Substitutions in a nanobody against a Cro/C1-type helix-turn-helix protein

The target was a Cro/C1-type helix-turn-helix DNA-binding protein from Bacteroidales, possibly a single domain of it.

Target sequence: MEKSEVLKKIGSKISELRESRKMSLQDLCDKCDFEKPNLVRIEKGRNNLTIGTLLKICQGLDIKLVDIVDVE

Starting nanobody, numbered sequentially along the chain: QVQLQESGGGLVQPGGSLTLSCAASGYLFRNYPMGWFRQAPGKENEGVAAISAYFDRTTYADSVKGRFTISRDNAKDTVYLRMNSLKPEDTAIYYCASLAYFTLRRDAVNYWGQGTQVTVSS

Predicted complex (target, then binder):
């Protein structure tokens, strides 16, 4: 699986989980200390992700890392 | 069917202590953050304490910091609120709540409990 394809699937999963938890983009940005344009790019799969960034998102959503990265 | 049932409320003197419990059923309790909210007579419902599902995080309203402690027991599907140094201003109906995400915001509540009365008076 290509890197760009993985990033798009992870970004889409983050968006789905955020919406299912009734969180706006700004709500998650506040939890993660992100600027909104950065979160938009992450959710669209346009940013490379570090483990640290993934953990911030997990903490902001209050979910396990496997809930985001299990993309097939 | 989701059910949240509070217990442990009652009458207590100023400076006293109470511990509230909330038994949850009908959903995956351990996967969601939990909170306690209160409504005093003539006042709006306000968030008091919340505990995350993961990462061992808690948050409190400024008015209760240092006096109240929220905890959870995932084996018993139960959330607790230990209340110390109680003041007359703490008099309210206390509601257990299941939250969509870790916050004290009322609009993030997915399910409300039935409420238990706490009265602090001499």
């Amino acid at each position: 699986m290509e890197k760009s394809e993985v990033l798009k699937k992870i970004g889409s999963k983050i968006s789905e989980l955020r919406e299912s938890r009734k969180m706006s983009l700004q709500d998650l940005c506040d939890k993660c200390d992100f600027e909104k344009p950065n979160l938009v790019r992450i959710e669209k799969g346009r940013n490379n992700l570090t483990i640290g960034t993934l953990l911030k998102i997990c903490q902001g959503l209050d979910i396990k890392l496997v809930d985001i990265v299990d993309v097939e | 069917q989701v059910q949240l049932q509070e217990s442990g409320g009652g009458l207590v003197q100023p400076g006293g202590s109470l511990t509230l419990s909330c038994a949850a059923s009908g959903y995956l309790f351990r996967n969601y953050p939990m909170g306690w909210f209160r409504q005093a007579p003539g006042k709006e419902n306000e968030g008091v304490a919340a505990i995350s599902a993961y990462f061992d995080r808690t948050t409190y309203a400024d008015s209760v910091k240092g006096r109240f402690t929220i905890s959870r027991d995932n084996a018993k599907d139960t959330v607790y609120l230990r209340m110390n140094s109680l003041k007359p201003e703490d008099t309210a109906i206390y509601y257990c709540a299941s939250l969509a995400y870790f916050t004290l915001r009322r609009d993030a509540v997915n399910y409300w409990g039935q409420g238990t009365q706490v009265t602090v008076s001499s």

The structures and binding effects described here are all model predictions, and experiments might tell a different story.

1. With F55L, in the nanobody's CDR2, predicted affinity was much lower than for the starting design, which served as the initial baseline. F55 had rested against C58 and Q59 in a target helix, whereas the leucine candidate could not be placed on the target with confidence. Leucine is also hydrophobic, so the loss suggested a need for a broad, flat ring.

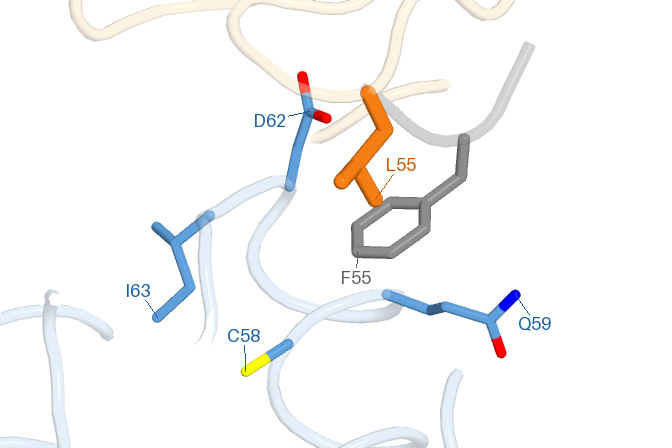
F55L beside target C58, Q59, D62 and I63, with the old side chain in gray, the new one in orange and target residues in blue. These views use one predicted model apiece and draw its polar contacts as dashes; a bond that most other predictions lack is treated as absent in the text.

2. Y101L, in CDR3, sent computed binding sharply down. The tyrosine had lain against target M23 and K31, whose long side chains offer nonpolar surface to an aromatic ring. No reliable complex emerged with leucine, which was perhaps too small to cover that surface.

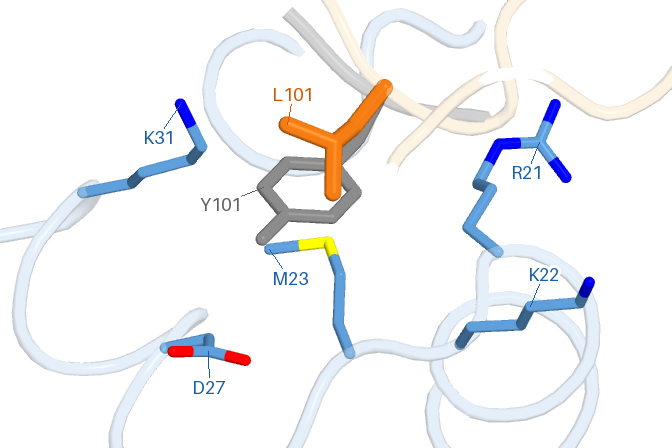
Y101L with target R21, K22, M23, D27 and K31.

3. The CDR2 substitution A53G gave a far lower predicted affinity. A53 had hydrogen-bonded through its backbone to target D62, and the glycine candidate's binding position was uncertain. Glycine can make the same bond, but its flexibility may have loosened the loop that presents it.

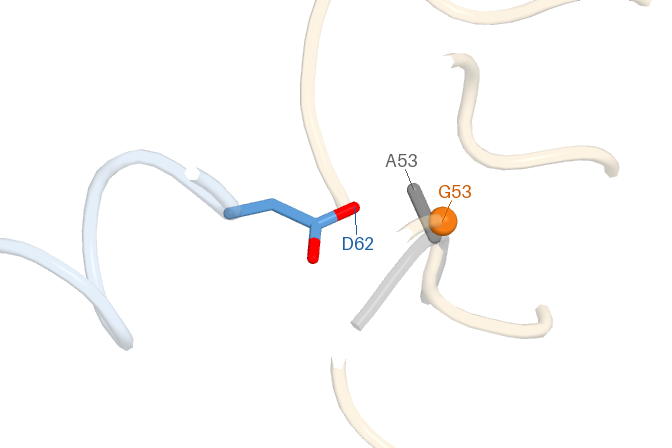
A53G with target D62.

4. Computed binding went down with R57Y, also in CDR2. The arginine had leaned on target Q59 and hydrogen-bonded to its backbone. The tyrosine candidate yielded no dependable structure of the complex, so one could only infer that a rigid ring was a poor replacement for a flexible, positively charged chain.

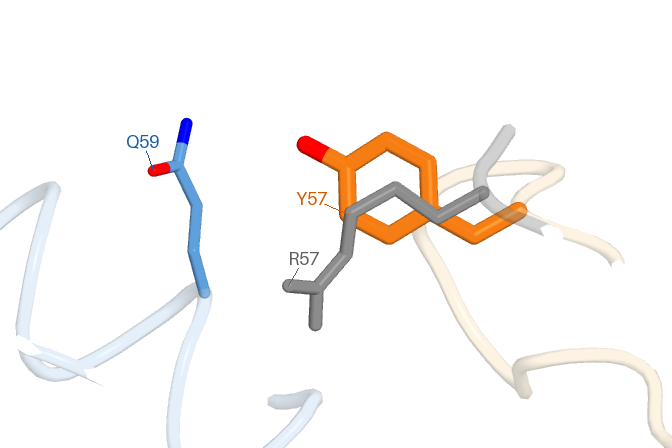
R57Y with target Q59.

5. For F55K, predicted affinity was far lower. The phenylalanine's contact with target C58 and Q59 gave way to an unresolved binding arrangement. A charged, flexible lysine probably could not supply the flat surface of the ring, any more than leucine had.

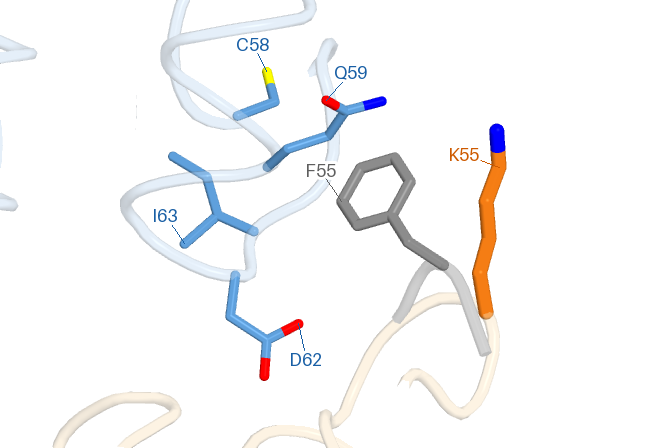
F55K, with the variant laid onto the earlier design's pose, beside target C58, Q59, D62 and I63.

6. F55Y raised computed binding, and this candidate became the baseline. Tyrosine kept the contacts with target C58 and Q59, extended them to I63 and formed a hydrogen bond to the I63 backbone. The likely advantage was that it preserved the ring while adding a hydroxyl within reach of a polar partner.

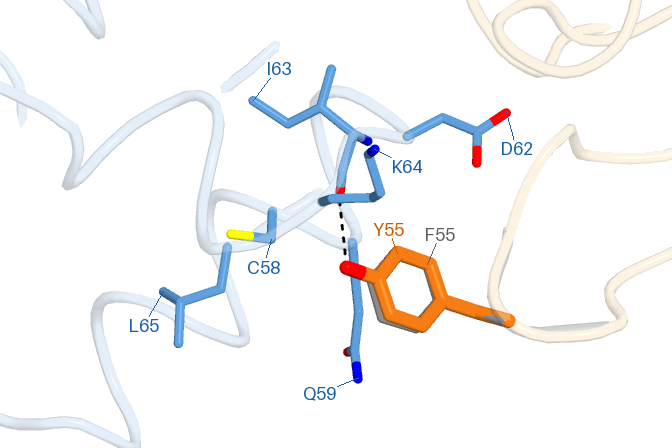
F55Y with target C58, Q59, D62, I63, K64 and L65.

7. S52T in CDR2 and Y101W in CDR3 together lowered predicted affinity, and the pair was set aside. T52 pressed against target D62, which serine had only grazed. W101 left the tyrosine's place at target M23 and K31 to lie against R21 and K22, hydrogen-bonding to the R21 backbone. Nanobody Y55 gained contact with target D62, and nanobody D107 formed a salt bridge with K22. However, CDR3 lost the contact of A100 with target R21, the backbone hydrogen bond from F102 to K31 and the salt bridge from R105 to D27. The rearrangement apparently cost more than it returned, though this candidate alone could not show which substitution caused it.

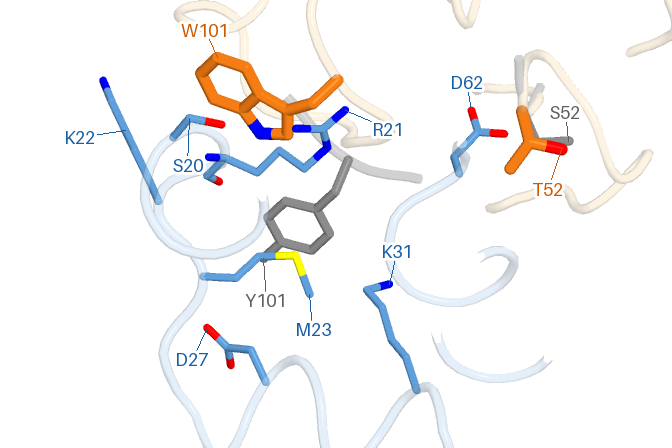
Y101W and S52T with target S20, R21, K22, M23, D27, K31 and D62.

8. Combining A53G with Y101F drove computed binding far down. The contacts did not explain this: G53 kept the backbone bond to target D62, F101 retained M23 and K31 while adding D27, and nanobody Y55 also reached D62. The earlier result for A53G made glycine the likelier cause, but the effect of Y101F was not isolated.

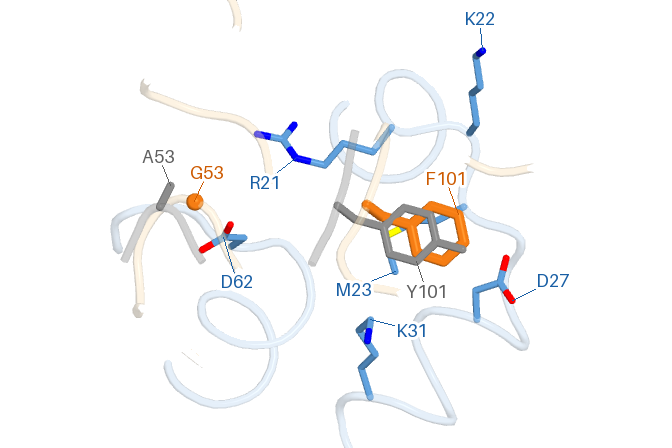
Y101F and A53G with target R21, K22, M23, D27, K31 and D62.

9. P33A, in CDR1, left predicted affinity about the same and was not carried forward. Proline and alanine each only brushed target D62, which suggested that little depended on the proline ring.

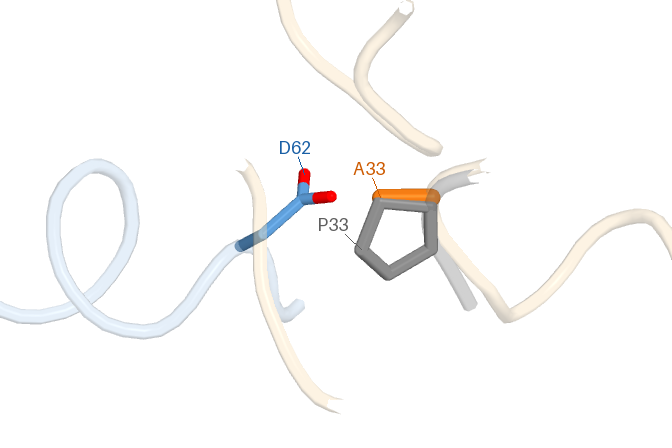
P33A with target D62.

10. With Y101W alone, computed binding went up, and the baseline was updated. Tryptophan kept the tyrosine's contacts with target M23 and K31 and also reached D27, plausibly because its larger ring system covered more of the patch. This candidate differed from candidate 7 only in retaining S52, which implicated S52T in that earlier decline, at least alongside W101. The extra methyl group of threonine may have shifted how the nanobody sat.

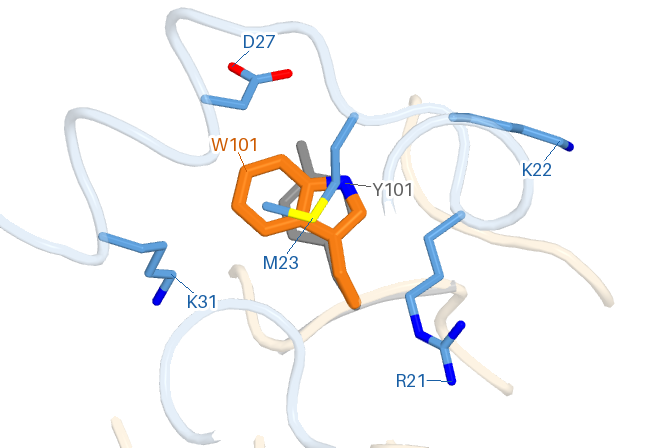
Y101W with target R21, K22, M23, D27 and K31.

11. The candidate carrying T59E in CDR2 and F102L in CDR3 had a higher predicted affinity, and both substitutions entered the baseline. Nanobody T59 had made no lasting contact, whereas E59 formed a salt bridge with target K31. L102 preserved the phenylalanine's backbone hydrogen bond to that same lysine, while nanobody N110 lost its hydrogen bond to target K22. The new charge pair was a plausible source of the gain, but neither substitution was tested separately.

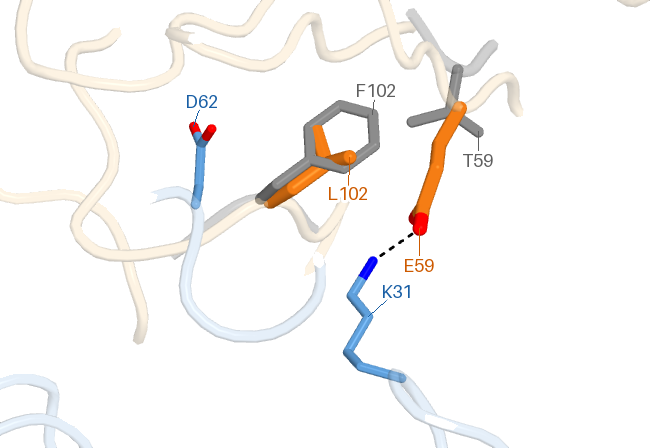
F102L and T59E with target K31 and D62.

12. When Y55T was paired with W101I, computed binding fell steeply. Y55 had engaged target C58, Q59 and I63, and W101 had covered M23, D27 and K31. With smaller, branched side chains at both positions, no trustworthy binding mode was found. The loss could not be apportioned, although it agreed with the earlier results for non-aromatic residues at each site.

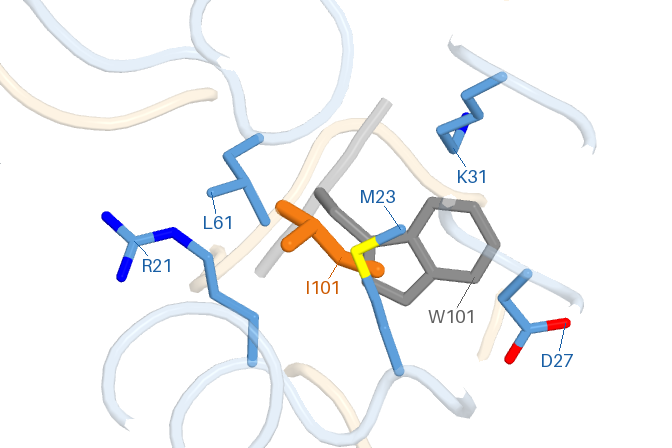
W101I with target R21, M23, D27, K31 and L61.

13. Predicted affinity was essentially unchanged by Y54F in CDR2, and the baseline kept its tyrosine. Both residues lay along target D62, I63 and K64 and bonded to D62 through the backbone. The hydroxyl therefore seemed dispensable here, in contrast to its apparent value at position 55.

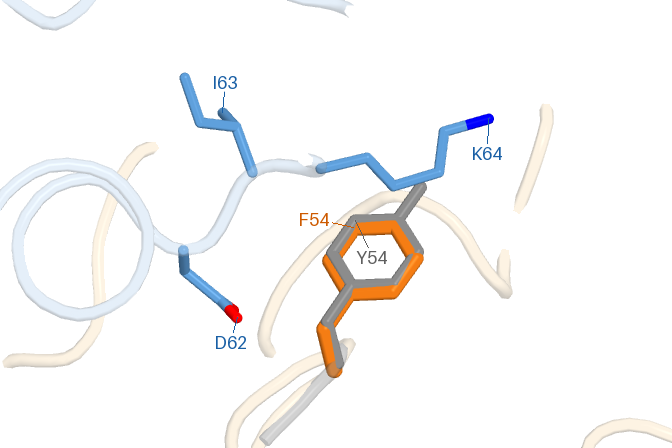
Y54F with target D62, I63 and K64.

14. Y54M brought computed binding down. Methionine kept the backbone bond to target D62 and the contacts with D62, I63 and K64, and nanobody Y55 gained contact with D62, so no lost interaction accounted for the result. Since phenylalanine was tolerated, a rigid ring may fit this target loop better than a flexible chain does.

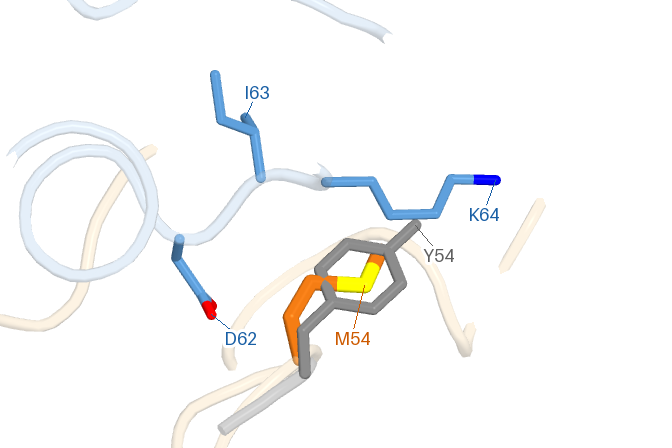
Y54M with target D62, I63 and K64.

15. Predicted affinity was lower with A53N. The backbone hydrogen bond to target D62 persisted and nanobody Y55 again met D62, leaving no obvious cause among the contacts. Taken with the glycine result, this suggested that alanine suited the loop by being small without being too flexible.

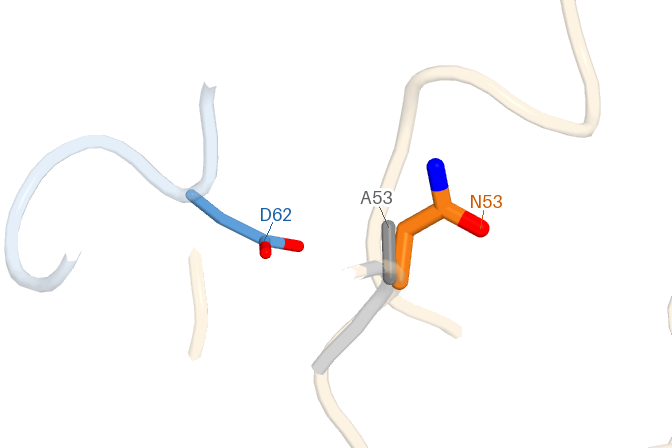
A53N with target D62.

16. R105T, in CDR3, reduced computed binding. The arginine had formed a salt bridge with target D27, whereas the short, neutral threonine made no sustained contact with the target. Loss of the charge pair was the most direct explanation.

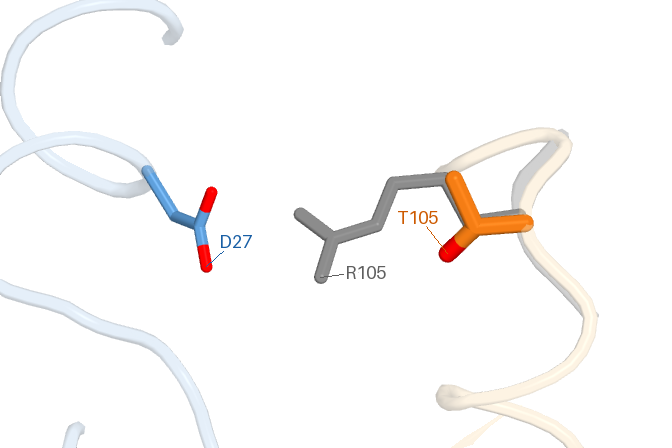
R105T with target D27.

17. After R57K, computed binding held about level, and the substitution was not adopted. In this baseline R57 only skimmed target Q59. Lysine settled against that residue, and nanobody Y55 gained contact with target D62, without evident benefit. One long, positively charged side chain seemed able to stand in for the other.

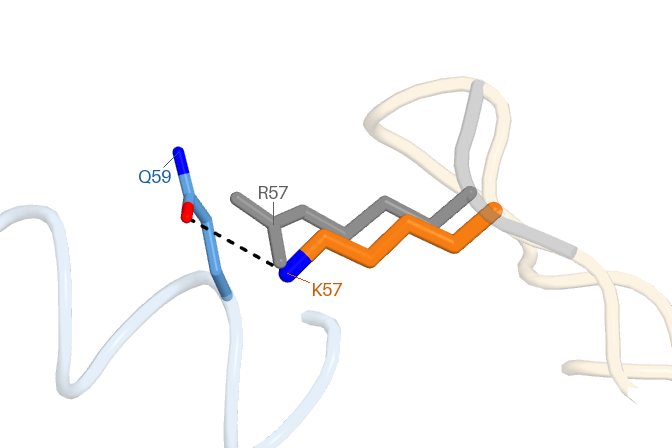
R57K with target Q59.

18. R57P lowered predicted affinity. Proline gave up the arginine's light contact with target Q59, although nanobody S52 gained a hydrogen bond to D62 and Y55 came to rest against it. So faint a lost contact hardly explained the decline. Proline may have strained the CDR2 backbone, and, like tyrosine, it removed the flexible, positive side chain that lysine had preserved.

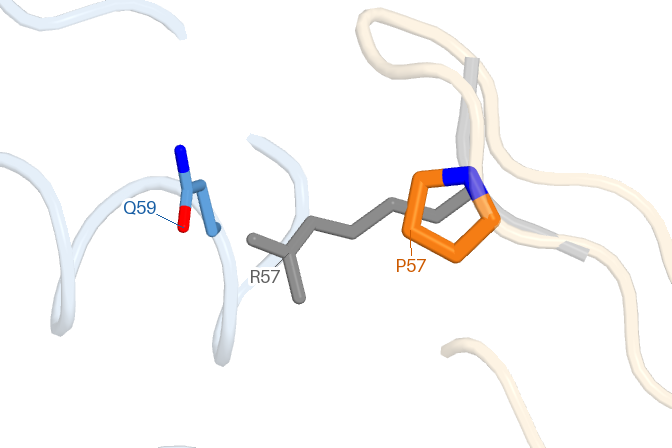
R57P with target Q59.

The best design overall was candidate 11, carrying F55Y, T59E, Y101W and F102L. Its predicted affinity was much higher than that of the starting nanobody, and its interface was modelled with confidence.

Final sequence: QVQLQESGGGLVQPGGSLTLSCAASGYLFRNYPMGWFRQAPGKENEGVAAISAYYDRTEYADSVKGRFTISRDNAKDTVYLRMNSLKPEDTAIYYCASLAWLTLRRDAVNYWGQGTQVTVSS

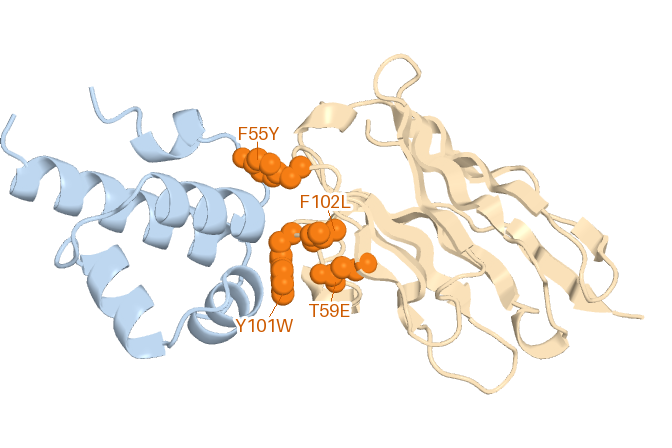
The final complex, with the target in pale blue, the nanobody in pale orange and side chains that differ from the start as orange spheres.

The predictions favored aromatic side chains on two neighboring parts of the target. Along target C58, Q59 and the D62–K64 loop, they favored tyrosine at nanobody position 55, where it could hydrogen-bond to the I63 backbone, and either tyrosine or phenylalanine at 54. Alanine was preferred at 53, and the backbones of both 53 and 54 bonded to D62. Over target M23, D27 and K31, tryptophan was preferred at nanobody position 101, with A100 resting against target R21 nearby.

Around these rings, the predictions favored complementary charges: nanobody R105 opposite target D27 and, less certainly because it arrived with F102L, nanobody E59 opposite target K31. Position 102 bonded to K31 through its backbone with either phenylalanine or leucine, position 57 accepted arginine or lysine, and position 33 tolerated alanine in place of proline. The models disfavored non-aromatic replacements at 54, 55 and 101, glycine or asparagine at 53, tyrosine or proline at 57, threonine at 105, and threonine at 52 alongside W101. Added contacts did not in themselves signal higher predicted affinity, and the candidates that improved had kept the central rings and the bridge to D27 in place while building on them.